The target is a STAS domain-containing protein from Pseudomonadota.

Target sequence: MVYGFLNAFWRHSRQFRTPPGVRSSMATPPIQSVALPRIVDLDALDALREALLDALHAGPVEISAAAVERMSTNGLFMLLSAAETARRAGSELSIVKTSDAVRAAIARLGLAEAFAPLSRDR

Starting binder sequence: MKESVDAFVITEALIFLEEKFRSKRVKIRAAKELLEEMEEFAERRGHMSPEMERAYRELKRLLKKAIASS

Structure prediction before any mutation:
Amino acid sequence: MVYGFLNAFWRHSRQFRTPPGVRSSMATPPIQSVALPRIVDLDALDALREALLDALHAGPVEISAAAVERMSTNGLFMLLSAAETARRAGSELSIVKTSDAVRAAIARLGLAEAFAPLSRDR
Amino acid sequence: MKESVDAFVITEALIFLEEKFRSKRVKIRAAKELLEEMEEFAERRGHMSPEMERAYRELKRLLKKAIASS
């Protein structure tokens, strides 16, 4: 099921494939920064998805959630899905900053363990 | 704005939730919140696309399955 989800997600988003520059030698592309908007709801997710896909195609991704004042459940799962997509593509995605709103949303849903590997602010 | 993308994200989020979480209470809570968010989104737009309607029904089906699997 997870594999089917990731494949459907990428097919709909203009086929994502490992670029020729990403090889067994594991060349290290520049880190891509993505800042989450203040309100992460369904209205924001289309633009966020595009930003995350562009960043993932270009290199490892660092997300700043410091500005987030409202985090939807859809937004949390998009972050988890993007992280799994990065892992499957041989890339990385991390969250380098959070906000009280994001931390509260993660805690409310019991997602602390799911998000722990993504936090890099240590 | 891409409605089919939103529908895929919502459906895939519930599938991801079912596979990653052992807590039935967390699965059910998240599914209910996802449904509420879809309803609020549809109300703001004044309609729901066919793709969004299918995702909504699939999410409800997966929620019922999660409740029944106890």
């Amino acid at each position: 099921m997870v594999y089917g989800f990731l494949n459907a997600f990428w097919r709909h988003s203009r086929q994502f494939r490992t670029p020729p520059g990403v090889r067994s030698s594991m060349a290290t592309p520049p880190i891509q920064s993505v800042a989450l908007p203040r309100i992460v709801d369904l209205d924001a997710l289309d633009a966020l998805r595009e930003a995350l896909l562009d960043a993932l195609h270009a290199g490892p991704v660092e997300i700043s959630a410091a500005a987030v004042e409202r985090m939807s459940t859809n937004g949390l799962f998009m972050l988890l899905s993007a992280a799994e997509t990065a892992r499957r593509a041989g890339s990385e995605l991390s969250i380098v900053k959070t906000s009280d709103a994001v931390r509260a949303a993660i805690a409310r849903l019991g997602l602390a363990e799911a998000f722990a590997p993504l936090s890099r602010d240590r | 704005m891409k409605e089919s993308v939103d529908a895929f994200v919502i459906t895939e989020a519930l599938i991801f939730l079912e596979e990653k979480f052992r807590s039935k209470r967390v699965k059910i809570r998240a599914a209910k919140e996802l449904l509420e968010e879809m309803e609020e989104f549809a109300e703001r737009r004044g309609h729901m696309s066919p793709e969004m309607e299918r995702a909504y029904r699939e999410l409800k089906r997966l929620l019922k399955k999660a409740i029944a699997s106890s």

All structures and binding outcomes described here are computed predictions, and none comes from an experiment.

## Variant 1: E37T

In the binder's second helix, E37 lies against target S72 and T73, hydrogen-bonding to the backbone of T73 and N74 and to the N74 side chain. The mutation E37T puts threonine there.

Predicted binding is far weaker than for the starting design. The variant cannot be placed reliably on the target, probably because threonine is too short and lacks the carboxylate that accepts backbone hydrogen bonds.

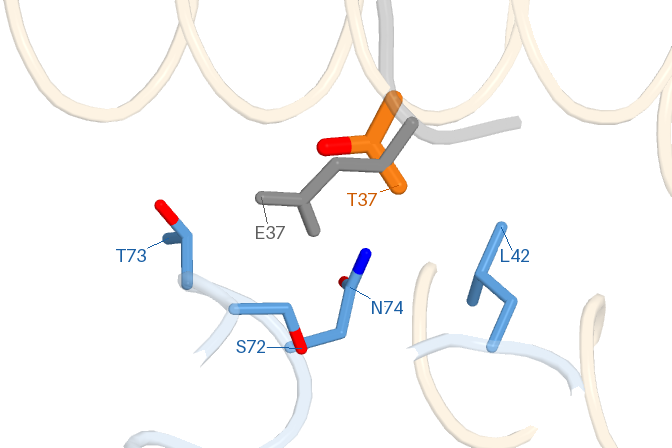
Close-up of E37T, with the old side chain in gray, the new one in orange and target L42, S72, T73 and N74 in blue. Here and below, any dashes link polar atoms that lie close in one sampled model; a bond that most other predictions lack is treated as absent in the text.

## Variant 2: E37N

E37N replaces the same glutamate, which bonds to target T73 and N74, with asparagine.

This variant is predicted to engage the target much less strongly than the starting design, and its position is uncertain. Asparagine can form hydrogen bonds, but it is shorter and uncharged, so polarity alone seems insufficient.

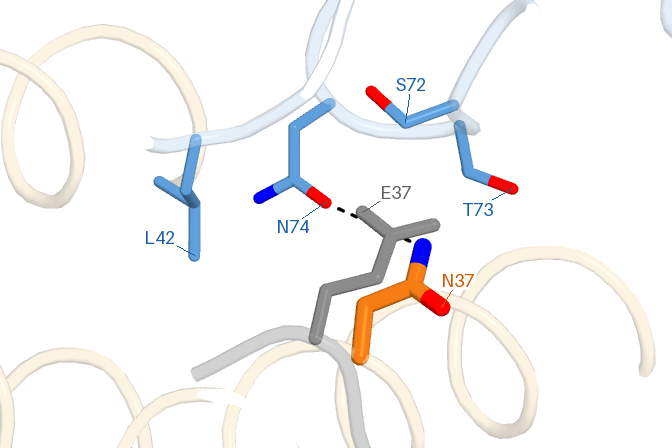
Close-up of E37N with target L42, S72, T73 and N74.

## Variant 3: R44F

Farther along the second helix, binder R44 forms salt bridges with target D41 and D43. R44F substitutes an aromatic ring.

Predicted affinity declines from that of the starting design. F44 finds no lasting contact, binder I10 leaves target L42, and binder F41 leaves target D43. The likely cause is that a neutral ring cannot pair with the aspartates.

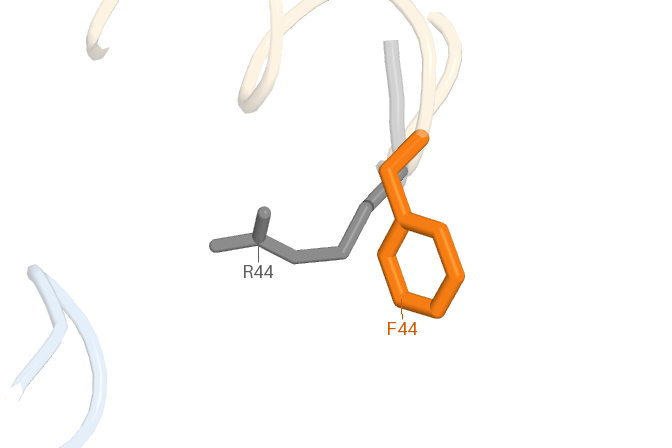
Close-up of R44F, with the earlier binder laid onto the new pose and no target residue drawn.

## Variant 4: F16Y

In the first helix, binder F16 rests on target F77 and L80. F16Y adds a hydroxyl to its ring.

In predicted binding, the variant roughly matches the starting design, which is retained. Y16 touches the same residues, and binder L34 gains contact with target F77. The ring apparently does the work, and the hydroxyl is merely tolerated.

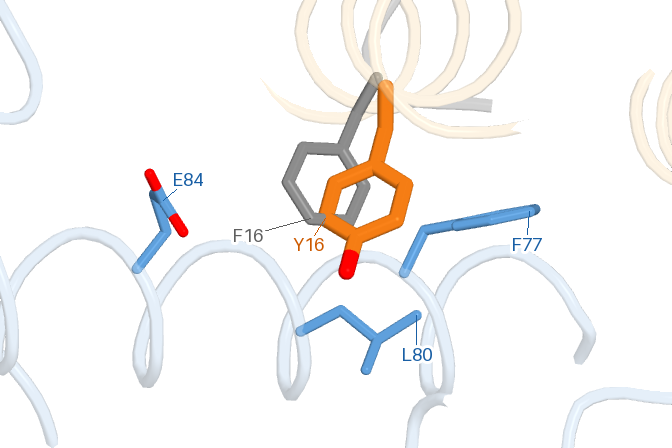
Close-up of F16Y with target F77, L80 and E84.

## Variant 5: A30R

Binder A30, in the second helix, sets its methyl group against target F77. A30R introduces a long, positively charged side chain.

The variant is predicted to fall far short of the starting design, and no dependable arrangement of the complex emerges. Arginine probably needs more room than this spot offers, and its charge would suit the hydrophobic surface poorly.

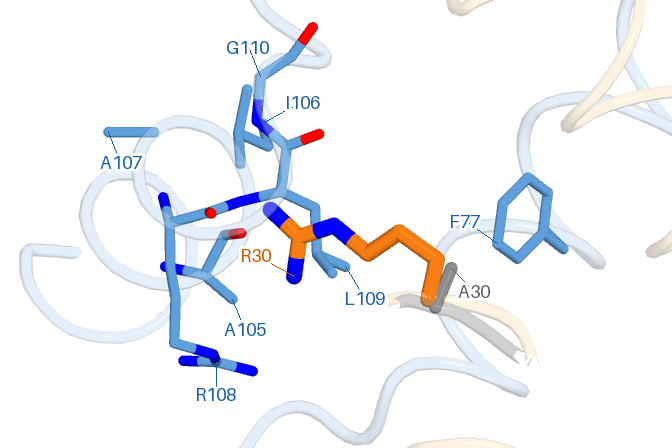
Close-up of A30R, with the variant laid onto the earlier design's pose, showing target F77 and A105 through G110.

## Variant 6: E37K

E37K reverses the charge of the binder glutamate that hydrogen-bonds to target T73 and N74.

Binding after this mutation is predicted to be far weaker, with no trustworthy placement on the target. Lysine has length, but it donates hydrogen bonds where the target backbone probably needs an acceptor. The starting design remains the best design so far.

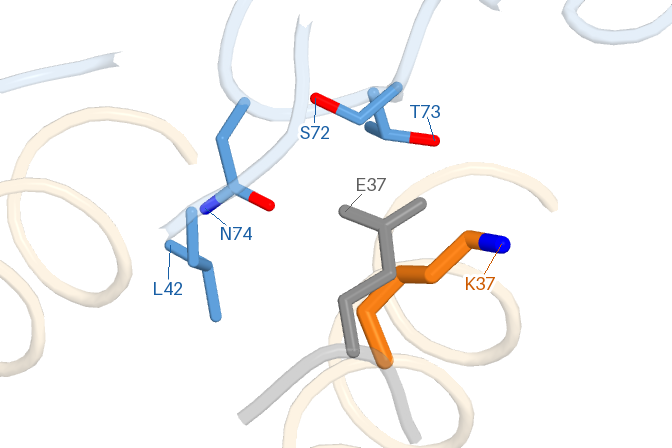
Close-up of E37K with target L42, S72, T73 and N74.

## Variant 7: I10V

Binder I10, in the first helix, touches target L42. I10V shortens it by one carbon while keeping it branched and hydrophobic.

The variant is predicted to engage the target more strongly and becomes the best design so far. V10 still touches L42, so the contacts do not explain the gain, although the smaller side chain may fit more comfortably.

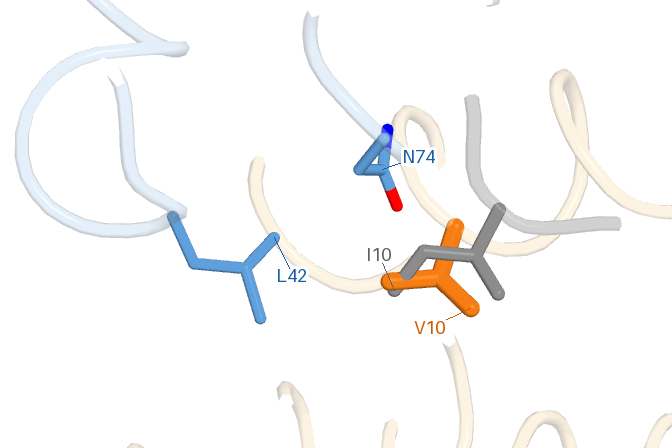
Close-up of I10V with target L42 and N74.

## Variant 8: E37D

With V10 in place, binder E37 still lies against target S72 and T73 and bonds to the backbone of T73 and N74, while its side-chain partner is now T73. E37D keeps the charge and removes one methylene group.

Predicted affinity drops steeply from the best design so far, and the binding geometry is uncertain. Since the carboxylate is preserved, the result suggests that reach matters: aspartate probably stops short of the target backbone.

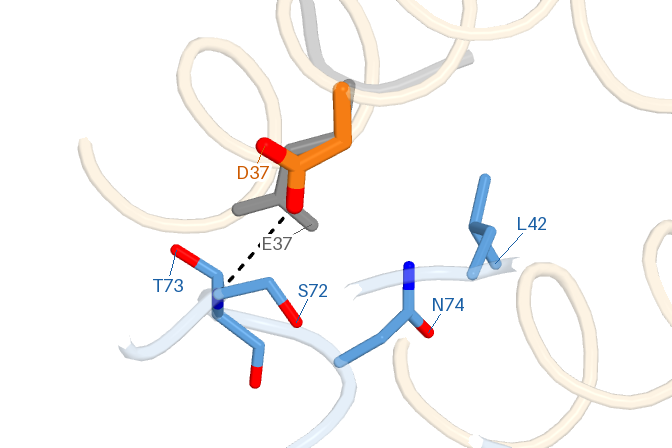
Close-up of E37D with target L42, S72, T73 and N74.

## Variant 9: R44Y

R44Y puts tyrosine in place of the binder arginine that pairs with target D41 and D43.

In the prediction, this variant stands far below the best design so far. Y44 only grazes D43. Binder V9, V10 and F21 lose contact with target L45, L42 and L80, respectively, though binder R29 gains packing against target R108 and binder E37 bonds to the side chain of target N74. As with phenylalanine, the missing positive charge is the likely problem, and a hydroxyl does not make up for it.

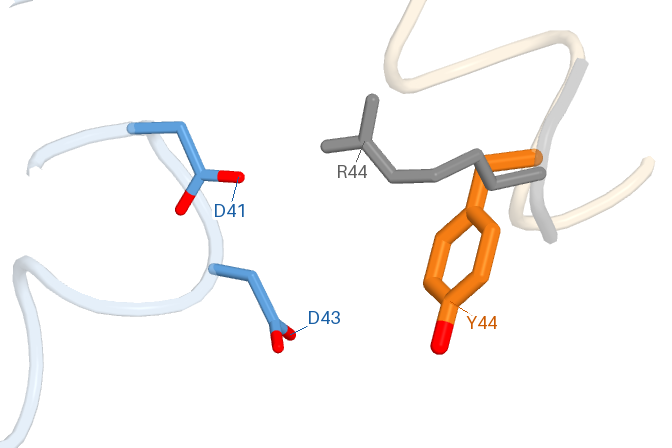
Close-up of R44Y with target D41 and D43.

## Variant 10: E19A

Binder E19, late in the first helix, only brushes target Y3 in the best design so far. E19A trims it to a methyl group.

The variant is predicted to underperform that design. A19 has no stable partner, and the binder shifts. Its F16 leaves target S81, its F21 leaves target F77, and its K20 loses a salt bridge to target E84. New contacts join binder I15, V26 and E37 to target V2, L109 and N74, respectively. The shift may account for the decline, but the faint original contact does not explain the shift.

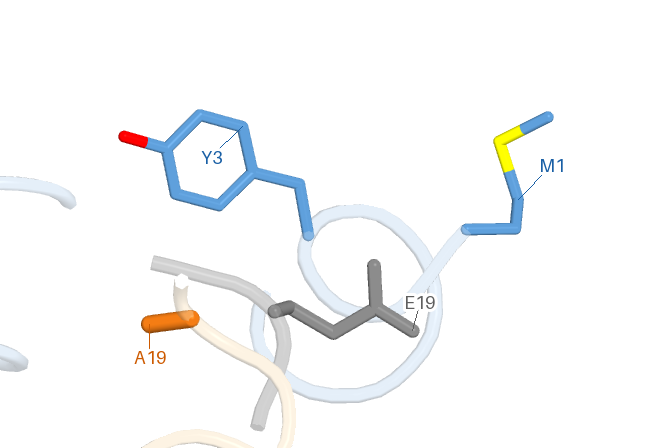
Close-up of E19A with target M1 and Y3.

## Variant 11: V5R

Near the start of the first helix, binder V5 touches target D46. V5R exchanges it for arginine.

Predicted binding is far stronger, and this becomes the best design so far. R5 keeps the packing against D46 and adds a salt bridge to it. Elsewhere, binder L34 gains target F77, and binder F21 loses target A114. The gain probably comes from giving an acidic target residue an oppositely charged partner, which valine could not supply.

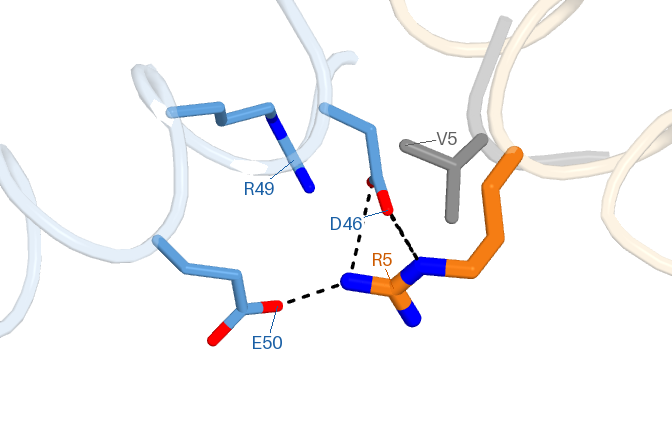
Close-up of V5R with target D46, R49 and E50.

## Variant 12: F21I

Binder F21, in the loop after the first helix, lies on target F77 and L111. F21I replaces its ring with a smaller, branched side chain.

The variant is predicted to engage the target far less strongly than the best design so far and has no reliable placement. Isoleucine is also hydrophobic, so the size and flat shape of phenylalanine are probably what this patch requires.

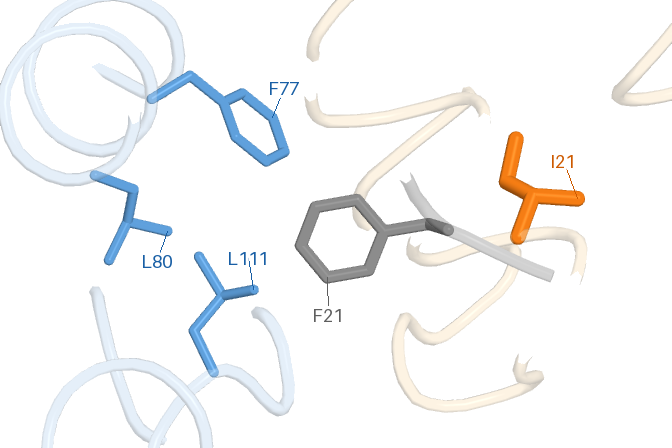
Close-up of F21I with target F77, L80 and L111.

## Variant 13: E12M, E33F and E37K

Three binder glutamates change together. E12, in the first helix, touches target G4 and F5 and forms a salt bridge with R49. E33, in the second, packs against target T73 and R108, with a hydrogen bond to the former and a salt bridge to the latter. E37 bonds to target T73 and N74. They become methionine, phenylalanine and lysine, respectively.

Predicted affinity falls far below that of the best design so far, and the structure of the complex is uncertain. None of the replacements can pair with an arginine. However, E37K alone was highly damaging in variant 6 and could explain the whole result, so E12M and E33F cannot be judged separately.

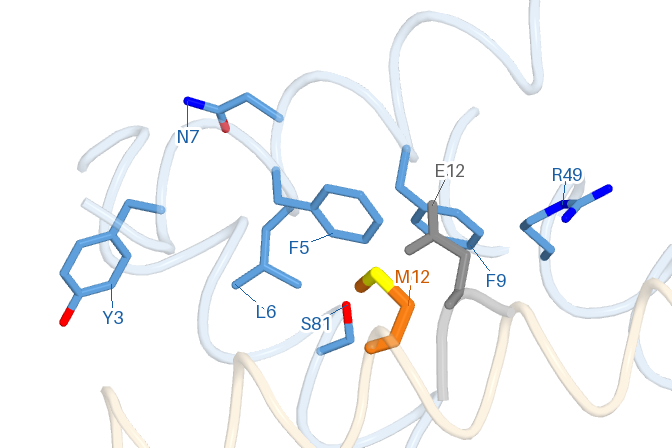
Close-up of E12M with target Y3, F5, L6, N7, F9, R49 and S81.

## Variant 14: E37D

E37D is now made in the binder carrying both R5 and V10, where E37 still lies against target S72 and T73 and bonds to T73 and N74.

In predicted binding, the variant greatly underperforms the best design so far. D37 makes only glancing contact with target L42, S72, T73 and N74, and the hydrogen bonds are gone. This supports the inference that the site needs a carboxylate held at glutamate's length.

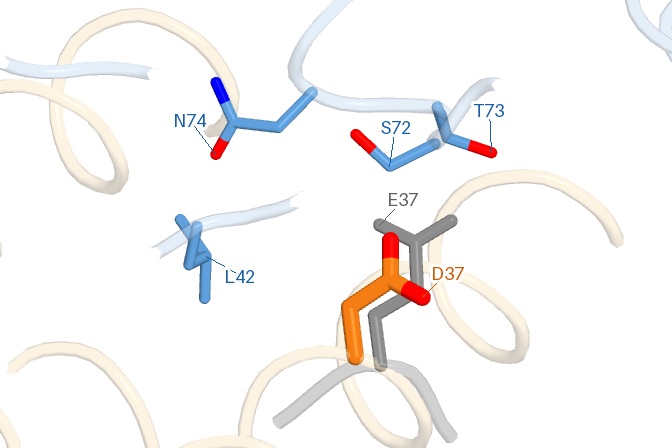
Close-up of E37D with target L42, S72, T73 and N74.

## Variant 15: T11F, I15D and M38I

In the binder's first helix, T11 has no consistent target contact, and I15 skims target M1 and G4. In the second, M38 grazes target L42. They become phenylalanine, aspartate and isoleucine, respectively.

The variant is predicted to outperform the best design so far, and all three mutations are carried forward. F11 and D15 both pack against target Y3, while I38 still only grazes L42. Binder F21 regains target A114, and binder A13 and L34 lose target F77. Better packing around the Y3 ring is a plausible reason for the gain, but no single mutation can be credited.

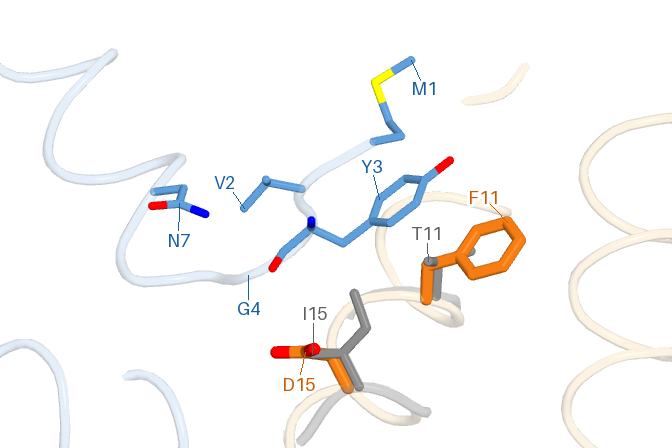
Close-up of I15D and T11F with target M1, V2, Y3, G4 and N7.

## Variant 16: V10Q

Binder V10 sits against target L42. V10Q puts a longer, polar side chain there.

Binding after this mutation is predicted to be much weaker. Q10 makes no lasting contact, and the binder moves. Its V9 loses both target L45 and a backbone hydrogen bond to target N74, and its E12 leaves target G4, although its E37 gains a bond to N74. Taken with I10V, this suggests that L42 favors a compact hydrophobic partner.

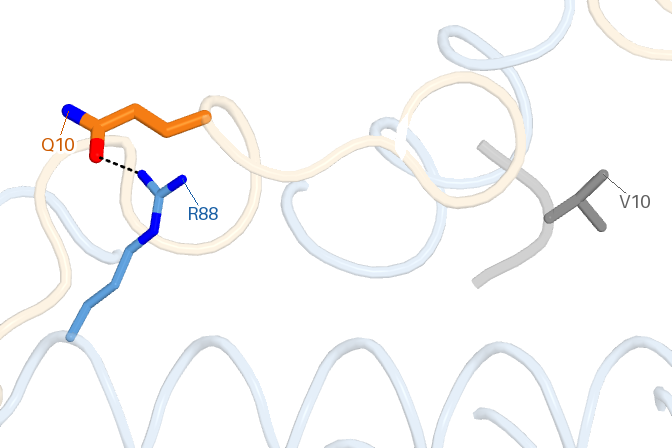
Close-up of V10Q, with the earlier binder laid onto the new pose, showing target R88.

## Variant 17: E19R

In the best design so far, binder E19 has no regular partner on the target. E19R reverses its charge.

The variant is predicted to engage the target about as strongly as that design, and E19 is kept. R19 forms a salt bridge with target E84 but also approaches the positively charged target R88. Attraction and repulsion may cancel, so a new salt bridge need not bring a gain.

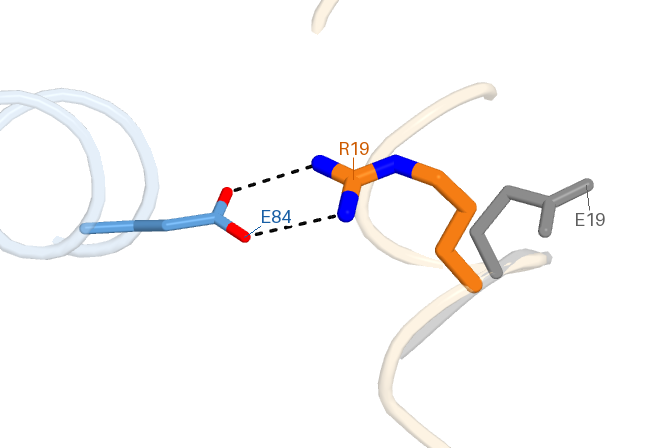
Close-up of E19R with target E84.

## Variant 18: F16L

Binder F16 now touches target F77, L80 and S81. F16L replaces its ring with an aliphatic side chain.

Predicted affinity is essentially unchanged, and F16 stays. L16 touches the same residues, and binder A13 regains target F77. Since tyrosine is also tolerated, this position seems to need hydrophobic bulk, whether aromatic or not.

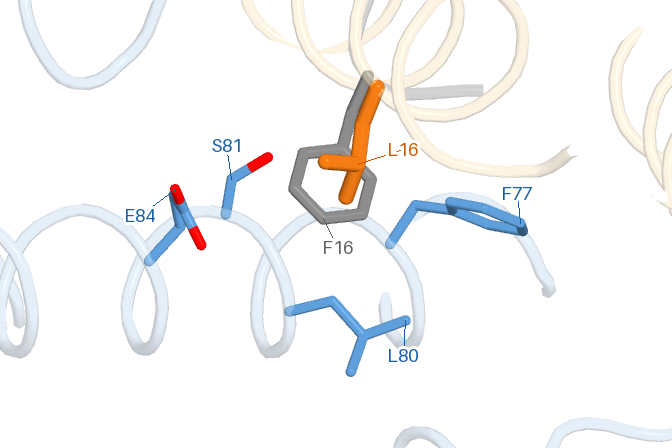
Close-up of F16L with target F77, L80, S81 and E84.

## What the predictions favor

The best design overall is variant 15, which carries V5R, I10V, T11F, I15D and M38I. Its interface is modelled with confidence, and it is predicted to bind far more strongly than the starting design.

Final binder sequence: MKESRDAFVVFEALDFLEEKFRSKRVKIRAAKELLEEIEEFAERRGHMSPEMERAYRELKRLLKKAIASS

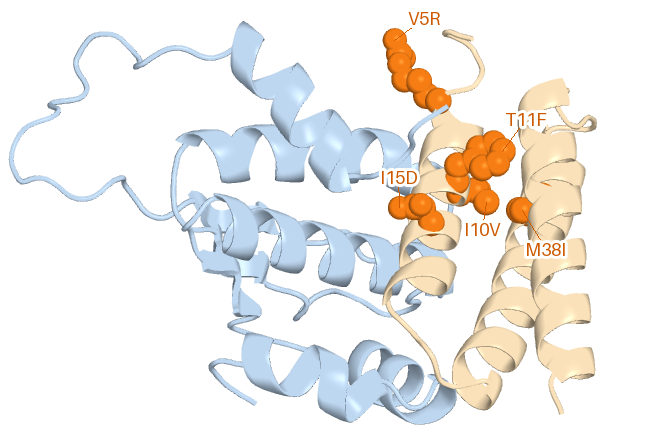
The whole final complex, with the target in pale blue, the binder in pale orange and the side chains that differ from the start as orange spheres.

The predictions favor glutamate at binder position 37, reaching the backbone of target T73 and N74. Threonine, asparagine, lysine and even aspartate are all poor substitutes.

Around target F77, they favor hydrophobic side chains of particular sizes: phenylalanine at binder position 21, a small alanine at 30, and phenylalanine, tyrosine or leucine at 16. Against target L42, valine at binder position 10 does best.

Charge pairing surrounds these contacts. Arginines at binder positions 5 and 44 suit the acidic patch of target D41, D43 and D46. Binder E12 and E33 pair with target R49 and R108, though neither is tested alone. Binder F11 and D15, which meet target Y3, are favored only as a set with I38.

The changes to avoid, on these predictions, are any shortening or charge reversal at binder position 37, isoleucine at 21, arginine at 30, glutamine at 10, alanine at 19, and an aromatic ring in place of the arginine at 44.